User: My target is an RNA 2',3'-cyclic phosphodiesterase from an Acidimicrobiia bacterium, possibly just one domain of it.

Target sequence: MPRLFLAVFPPMEVVELLGGLERPEVEGLRWTVPEQWHITLRFLGEAEQGEVEDSLQGFRGLASTVRLGPASRRLGARVLVLPAEGLSELAAEVEARTASIGQPPDRRDFSGHLTLARARKRVPGTVVAQPFESEFLATELWLVSSQLRPDGARYTRLSHWPLMEKG

Starting minibinder, 71 residues: QLSASKAEQIARFFESLAESTDSEEYREKFRQLAERAASGDISSVLEFFFDELVDPVDDDEFVWLARMLEE

The two are predicted to dock like this:
């Protein structure tokens, strides 16, 4: 059974800006690559693709303005992220539609983020608080599969739903 | 406890990884971590995971586990 999550992806112009961040090599710190950059709205874990797609049939969530930044920060000791604001309502709607599928929803409040790096022990202070500020309209919700491989996870975009512009 | 103890949640996390990996080597290691977590050996399980087994785990799973440590 595939491992699935629901996410939005930055558009190419934001991906290009993200590529401009400094990424010094530090022992025990691994930077994510452009193919991995996303903001998860709902992590499902092992789930049936068709069941998820059925639960989202006709989904018409509102397009959301996503604000990345204003700087990188730690999310816990071992993760470096860019905060991502603007997705809480969309995440709540997605969670409500999929609450019975896969892993139970996280009981914590939604904290949107784009993961920049992972540390074996602690993200070094020298890479924290790098300024980055960008904004984009999220116009698609994606269902994504994750294949766990020895050299890192691979993400495959499976299905998507258009998000509606506010009239 | 809304669903399960912290140890049970961490054990199920590693069981799920074991079921999903293509690697027989990593499958066996994740199963062993699940068993140790279920027996309450959380600190050493997490140290071993972060030292040796992080690469096959996707970022969302890594974040989930890392946040469990902060609760």
């Amino acid at each position: 059974m595939p491992r699935l999550f629901l996410a939005v992806f930055p558009p190419m112009e934001v991906v290009e800006l993200l590529g401009g961040l400094e990424r010094p090599e530090v022992e025990g710190l691994r930077w994510t690559v452009p193919e991995q950059w996303h903001i998860t709205l709902r992590f499902l874990g092992e789930a049936e693709q068709g069941e998820v797609e059925d639960s989202l049939q006709g989904f018409r969530g509102l397009a959301s303005t996503v604000r990345l930044g204003p700087a990188s920060r730690r999310l816990g000791a071992r993760v470096l992220v860019l905060p991502a604001e603007g997705l809480s309502e969309l995440a709540a709607e997605v969670e409500a539609r999929t609450a019975s599928i896969g892993q139970p929803p996280d009981r914590r409040d939604f904290s949107g983020h784009l993961t920049l790096a992972r540390a074996r022990k602690r993200v070094p202070g020298t890479v924290v608080a790098q300024p980055f500020e960008s904004e984009f309209l999220a116009t698609e919700l994606w269902l994504v599969s994750s294949q766990l491989r020895p050299d890192g996870a691979r993400y495959t975009r499976l299905s998507h739903w258009p998000l509606m512009e506010k009239g | 406890q809304l669903s399960a103890s912290k140890a049970e949640q961490i054990a199920r996390f590693f069981e799920s990884l074991a079921e999903s990996t293509d690697s027989e080597e990593y499958r066996e290691k994740f199963r062993q971590l699940a068993e140790r977590a279920a027996s309450g050996d959380i600190s050493s399980v997490l140290e071993f995971f972060f030292d040796e087994l992080v690469d096959p785990v996707d970022d969302d799973e890594f974040v989930w586990l890392a946040r469990m440590l902060e609760e």

What is the site like?

Advisor: It is mostly strands and loops. The target offers several arginines, including Arg3, Arg78 and Arg118, alongside nonpolar residues such as Phe43, Val79 and Leu148. All structures and outcomes here are computed, and none is measured. Each step is compared with the baseline, the best design so far.

User: The first step is Trp64 to Phe, in the binder's fourth helix, where Trp has no steady target contact. Could it give a tighter hold?

Advisor: Yes, the predicted hold is tighter, and this becomes the baseline. Phe64 only grazes the target's Gln103, so contacts explain little. The smaller ring may be easier to accommodate.

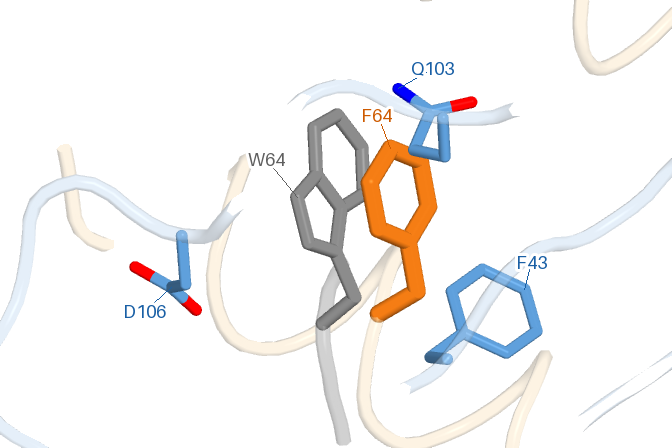
Trp64 to Phe near the target's Phe43, Gln103 and Asp106, with the old side chain gray, the new one orange and target residues blue. Throughout, dashed lines are the polar contacts of just the one model drawn; only those that persist from model to model count as bonds in the text.

User: Next come Leu17 to Glu, Glu47 to Phe, Pro56 to Asp and Asp60 to Leu. On the target, Leu17 rests against Arg3, Glu47 pairs with Arg78, Pro56 skims residues 148 to 150, and Asp60 hydrogen-bonds to His38 and Thr40. Keep, cut or indifferent?

Advisor: Cut; predicted binding is far worse, and the binder cannot be placed reliably. Leu cannot make Asp60's side-chain hydrogen bonds, a plausible cause, but any of the four mutations could contribute.

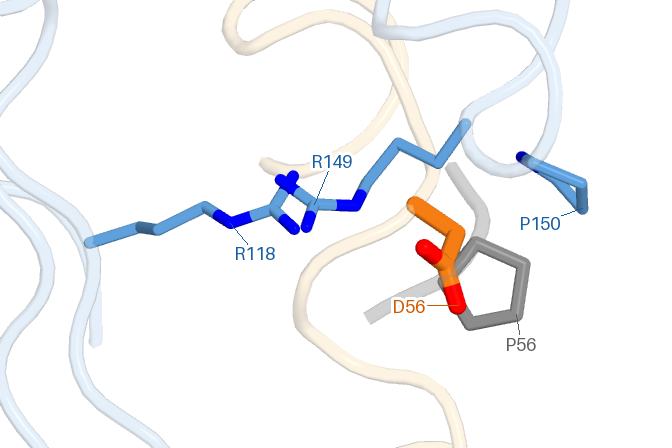
Pro56 to Asp, laid onto the earlier pose, near the target's Arg118, Arg149 and Pro150.

User: Binder Phe62, in the fourth helix, lies against the target's Arg78, Val79 and Arg118. Does Phe62 to Met improve or worsen binding?

Advisor: It worsens predicted binding, so Phe stays. Met62 retains only Arg118, and binder Val63 trades the target's Val79 for Leu75. The flexible chain may fill this space less well.

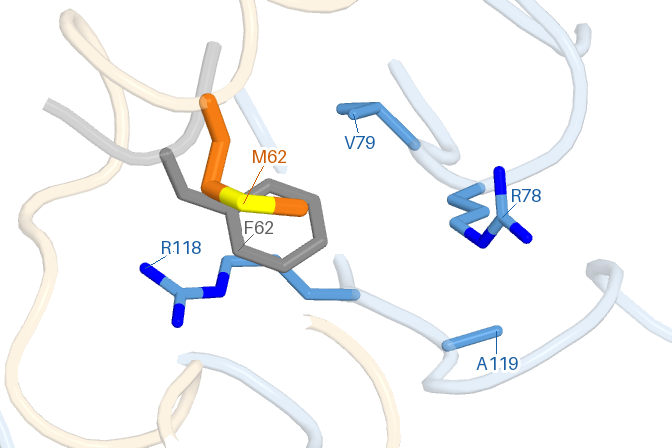
Phe62 to Met beside the target's Arg78, Val79 and Arg118.

User: Binder Asp58, in the loop before that helix, hydrogen-bonds to the target's Ser146 and touches Tyr155. Is Asp58 to Ser likely to strengthen binding?

Advisor: Yes, the predicted gain is large, and Ser58 joins the baseline. It keeps only the Tyr155 contact, while binder Thr21 and Pro56 settle against the target's Leu148. Burying a carboxylate here may have cost more than its hydrogen bond repaid.

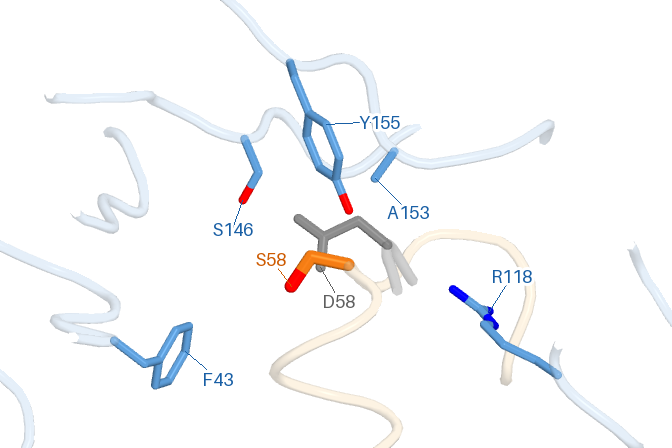
Asp58 to Ser near the target's Ser146, Ala153 and Tyr155.

User: Phe30, in the binder's second helix, just brushes the target's Leu148. Does Phe30 to Lys lose or gain affinity?

Advisor: It loses a great deal of predicted affinity and is dropped. Lys30 has no steady target contact, and the salt bridge from binder Asp55 to the target's Arg30 disappears. Phe30 may support the binder's own fold, which a charged residue would disturb.

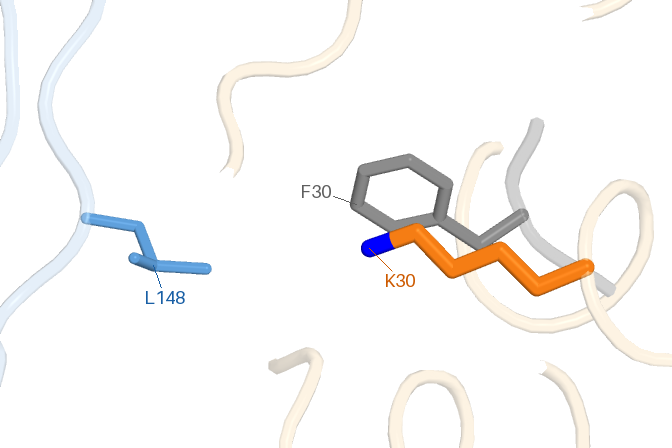
Phe30 to Lys near the target's Leu148.

User: Consider Ser16 to Gly, Phe50 to Met, Val54 to Lys and Phe62 to Leu. On the target, Ser16 hydrogen-bonds to Arg3, Phe50 leans on Arg78, Val54's backbone bonds to Arg118, and Phe62 touches Arg78, Val79 and Arg118. Could these tighten the hold?

Advisor: No, the modelled hold is much looser, so the baseline stands. Gly16 loses the Arg3 bonds, Met50 still meets Arg78, and Leu62 keeps only Arg118. Lys54 bonds to Arg120's backbone but brings positive charge near Arg78. Repulsion and lost hydrogen bonds may both matter, though neither is isolated.

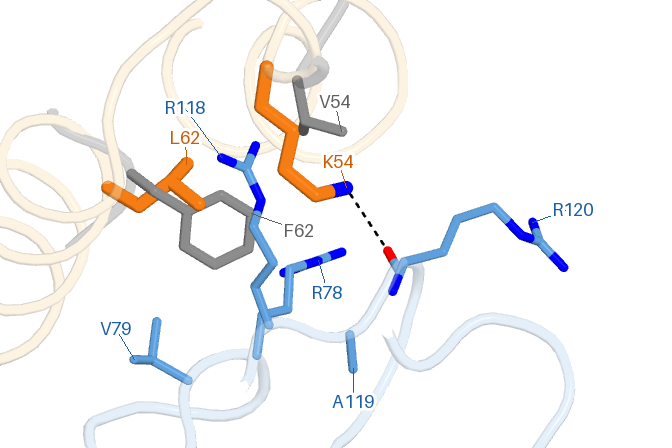
Phe62 to Leu and Val54 to Lys among the target's Arg78, Val79, Arg118 and Arg120.

User: Now Tyr26 to His, Glu47 to Leu, Phe64 to Met and Leu69 to Phe. Tyr26 touches the target's Pro150, Glu47 now has no steady partner, and Phe64 and Leu69 graze the target's Gln103 and Arg78 respectively. What's your call?

Advisor: Cut; computed binding worsens. His26 keeps Pro150, Leu47 skims Arg78, Met64 meets Phe43 and Phe69 rests on Arg78. Binder Phe13 and Leu17 lose packing, which may offset those additions, but no single mutation can be blamed.

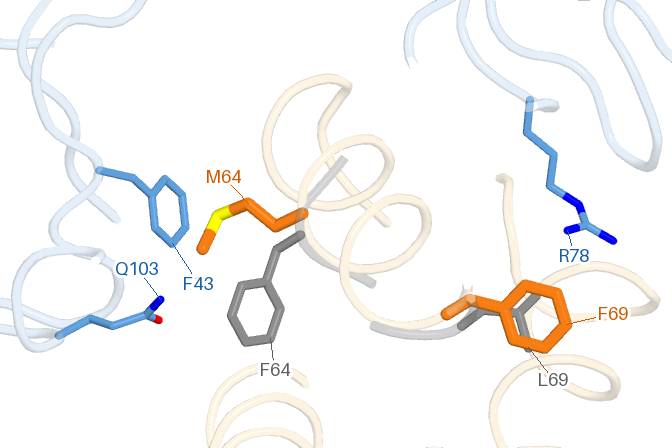
Phe64 to Met and Leu69 to Phe near the target's Phe43, Arg78 and Gln103.

User: Does Phe62 to Leu alone improve or worsen binding? Phe still contacts the target's Arg78, Val79 and Arg118.

Advisor: Neither; it looks neutral in the prediction, and Phe stays. Like Met, Leu keeps only Arg118, so the lost contacts cannot by themselves explain Met's result. A compact, branched side chain may fit better than a flexible one.

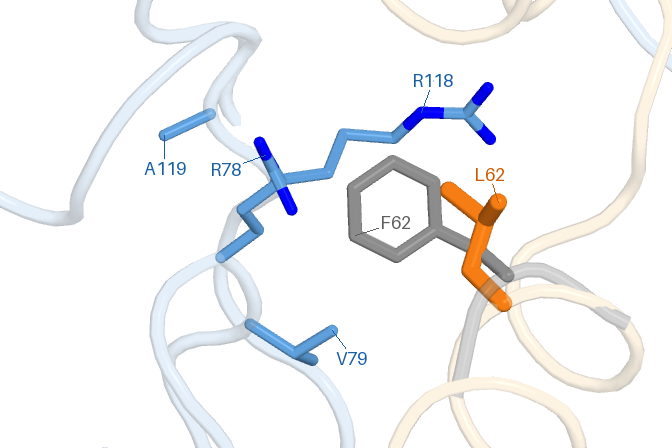
Phe62 to Leu beside the target's Arg78, Val79 and Arg118.

User: Take Glu19 to Arg, Thr21 to Ile, Pro56 to Ala and Glu61 to Asp. On the target, Glu19 sits near the like-charged Glu46, Thr21 touches Leu148, Pro56 touches Leu148 and Arg149, and Glu61 pairs with Arg3. Is stronger binding likely?

Advisor: Yes, it is predicted, and all four enter the baseline. Arg19 forms a salt bridge with Glu46, Ile21 covers Leu148 and Arg149, Ala56 meets Pro150, and Asp61 keeps the Arg3 pairing. Turning repulsion into attraction is a plausible reason, but the credit belongs to the group.

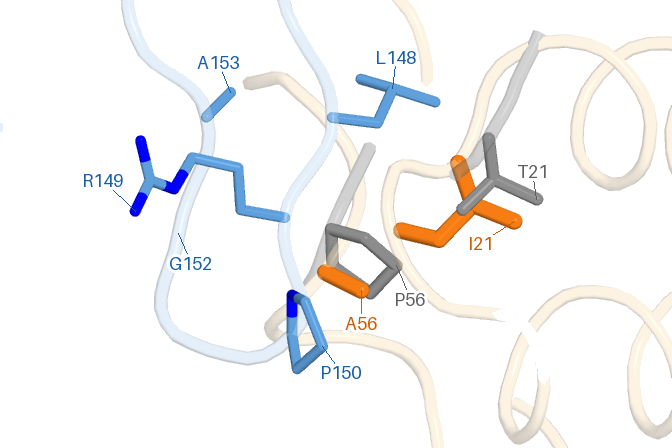
Pro56 to Ala and Thr21 to Ile along the target's Leu148, Arg149 and Pro150.

User: Another step combines Asp55 to Val, Asp61 to Ile, Val63 to Trp and Phe64 to Asn. On the target, Asp55 pairs with Arg30 and Arg120, Asp61 with Arg3, Val63 touches Val79, and Phe64 now rests on Phe43 and Gln103. Is affinity lost or gained?

Advisor: Predicted affinity is lost, so these are dropped. The pose shifts: Val55 lies against Arg30 and Ala119, Ile61 grazes Leu148, Trp63 reaches Phe43, Leu75 and Val79, and Asn64 hydrogen-bonds to Gln103. The new contacts may not make up for the missing salt bridges.

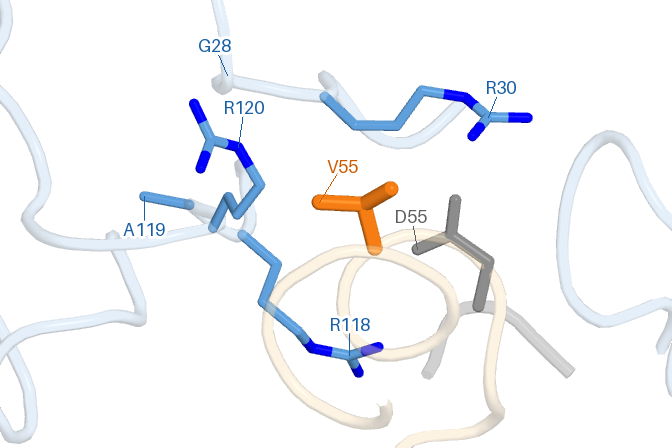
Asp55 to Val, with the old binder laid onto the new pose, near the target's Arg30, Ala119 and Arg120.

User: Leu17, in the binder's first helix, now only skims the target's Arg3 and Leu148. Could Leu17 to Tyr tighten the hold?

Advisor: No, the predicted hold loosens, and Leu stays. Tyr17 lies against Arg3, but binder Ser20 loses its hydrogen bond to that arginine and its contact with the target's Leu148. The ring may crowd its neighbor.

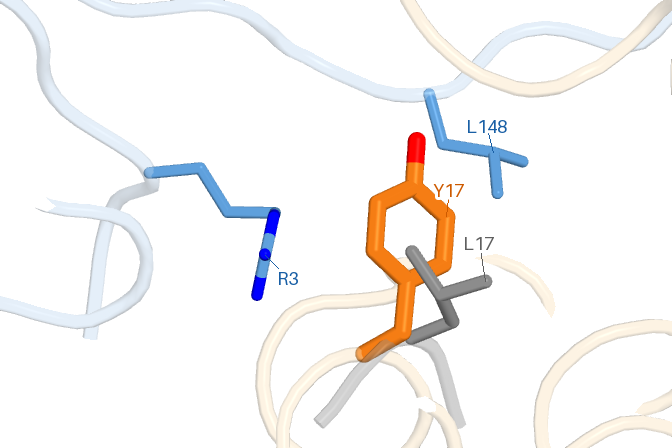
Leu17 to Tyr near the target's Arg3 and Leu148.

User: Val54, in the binder's third helix, touches the target's Arg120 and bonds through its backbone to Arg118. Keep or cut Val54 to Gly?

Advisor: Indifferent; predicted binding is flat, and Val stays. Gly54 loses the Arg120 contact but keeps the backbone bond, which needs no side chain and is probably what counts.

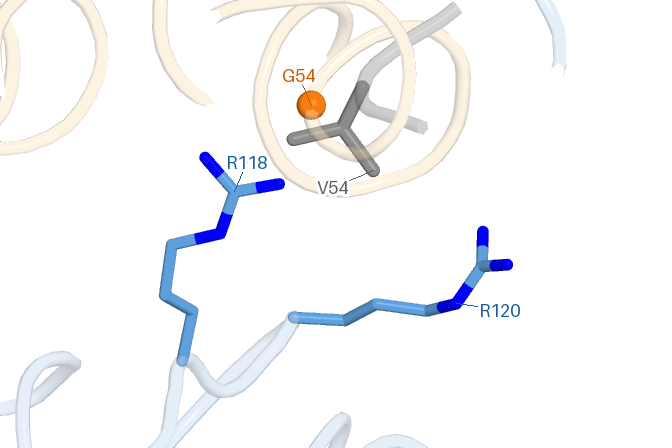
Val54 to Gly beside the target's Arg118 and Arg120.

User: Leu69, late in the binder's fourth helix, brushes the target's Arg78. Does Leu69 to Gln improve or worsen binding?

Advisor: Neither, by prediction, so the baseline is unchanged. Gln69 hydrogen-bonds to Arg78, but a bond at the rim may merely replace one to water.

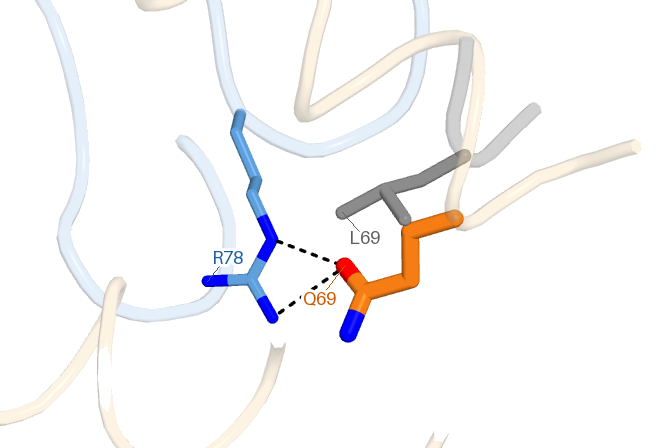
Leu69 to Gln beside the target's Arg78.

User: Binder Ser58 touches only the target's Tyr155. Is Ser58 to His likely to strengthen binding?

Advisor: No, it is predicted to weaken it, so Ser stays. His58 hydrogen-bonds to the target's His38 and touches Phe5, Phe43, Ser146 and Tyr155, yet binder residues 20 to 22 lose contacts with the target's Leu148 and Arg149. As with Asp, a larger side chain may keep the binder from seating well.

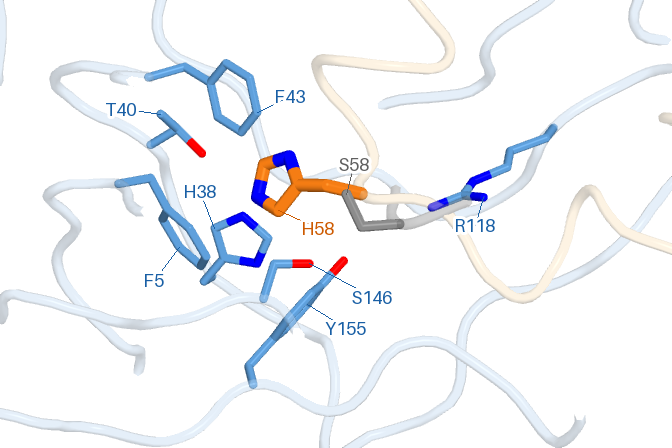
Ser58 to His among the target's Phe5, His38, Phe43, Ser146 and Tyr155.

User: Val63, in the binder's fourth helix, rests on the target's Val79. Does Val63 to Ile lose or gain affinity?

Advisor: The prediction shows neither gain nor loss, and Val stays. Ile63 has the same partner, so its extra carbon seems to add little.

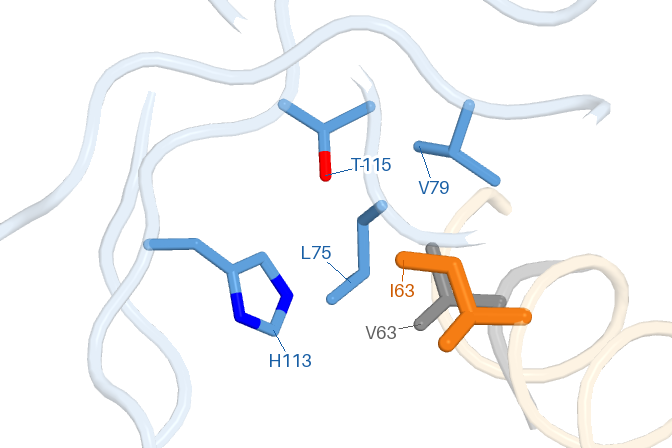
Val63 to Ile near the target's Leu75 and Val79.

User: Next are Phe50 to Lys, Ala56 to Ser, Ser58 to Asp and Arg67 to Gln. On the target, Phe50 touches Arg78, Ala56 Pro150, Ser58 Tyr155, and Arg67 both Leu75 and the like-charged Arg108. Could they tighten the hold?

Advisor: No, the computed hold is looser, and they are dropped. Lys50 leaves Arg78 and makes a backbone bond to Arg120, Ser56 keeps Pro150, Asp58 bonds to Ser146 again, and Gln67 hydrogen-bonds to Arg108. Restoring Asp58 is a likely contributor given the earlier step, though the others may share the blame.

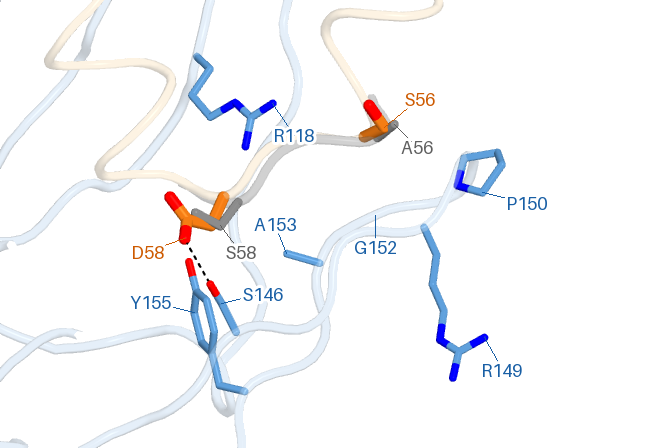
Ser58 to Asp and Ala56 to Ser near the target's Ser146, Pro150 and Tyr155.

User: Gln1, at the binder's tip, has no steady target contact. What's your call on Gln1 to Asn?

Advisor: Indifferent; modelled binding is flat, and Gln stays. Asn1 finds no partner either, which probably explains it.

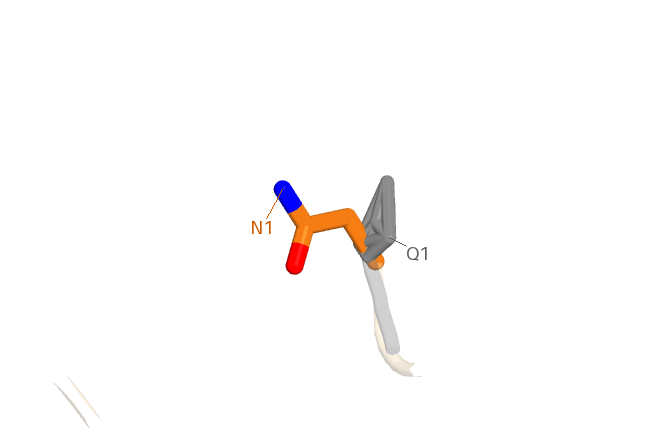
Gln1 to Asn, with no target residue close enough to draw.

User: Ala66, in the binder's fourth helix, grazes the target's Val79. Does Ala66 to Gln improve or worsen binding?

Advisor: It looks neutral in the prediction, so Ala stays. Gln66 hydrogen-bonds to the backbone of the target's Leu75, Ala77 and Arg78, and takes over the Gly76 contact from binder Glu70. Immobilizing a long polar side chain may cancel the benefit.

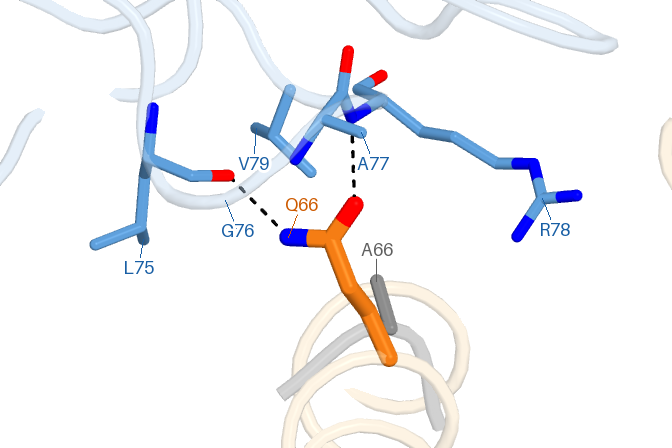
Ala66 to Gln beside target residues Leu75 through Val79.

User: Consider Leu2 to Pro, Ile21 to Val, Arg31 to Ala and Glu71 to Gln. Leu2 and Arg31 have no steady target contact, Ile21 covers the target's Leu148 and Arg149, and Glu71 pairs with its Arg108 near Asp106. Is stronger binding likely?

Advisor: No, the set is predicted to be neutral, and the baseline stands. Pro2 and Ala31 make no steady contact, Val21 keeps Leu148, and Gln71 only skims Arg108. Relief from Asp106's repulsion may balance the lost salt bridge.

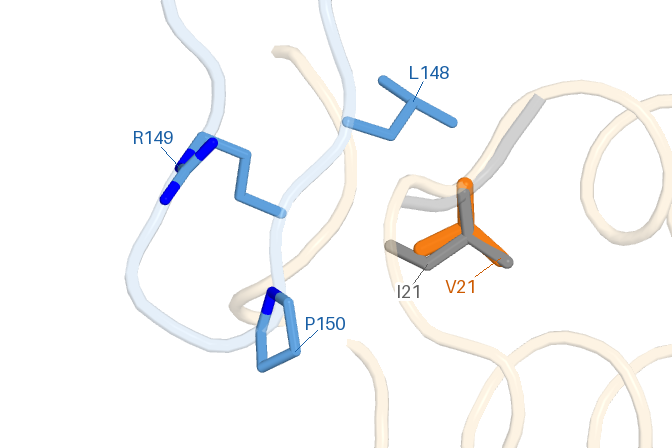
Ile21 to Val beside the target's Leu148, Arg149 and Pro150.

User: Which design is best overall?

Advisor: The one carrying Glu19 to Arg, Thr21 to Ile, Pro56 to Ala, Asp58 to Ser, Glu61 to Asp and Trp64 to Phe. It is predicted to bind far better than the start, with a confidently modelled interface.

Final sequence: QLSASKAEQIARFFESLARSIDSEEYREKFRQLAERAASGDISSVLEFFFDELVDAVSDDDFVFLARMLEE

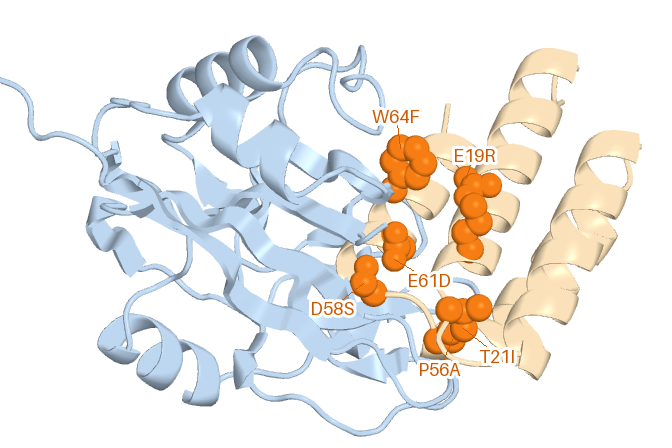
The final complex, with the target pale blue, the binder pale orange and side chains that differ from the start as orange spheres.

User: What does this target want from a binder?

Advisor: The predictions favor an acidic stretch facing its arginines and polar residues. Binder Asp55 pairs with the target's Arg30 and Arg120, Asp59 with Arg118 and Asp61 with Arg3, while Asp60 hydrogen-bonds to His38 and Thr40. The clearest preference lies within that stretch: small, neutral Ser at binder position 58.

Around it, the predictions favor Phe or Leu at binder position 62, Phe over Trp at 64, Val or Ile at 63, and Phe at 30. Binder Ser16 and Ser20 bond to the target's Arg3. Binder Arg19, facing the target's Glu46, and Ile21, on its Leu148, are supported only as part of a group.

They disfavor Asp or His at 58, Tyr at 17, Met at 62 and Lys at 30. Sets that replace the interface aspartates with nonpolar residues also fare worse, and extra hydrogen bonds at the rim bring no predicted gain.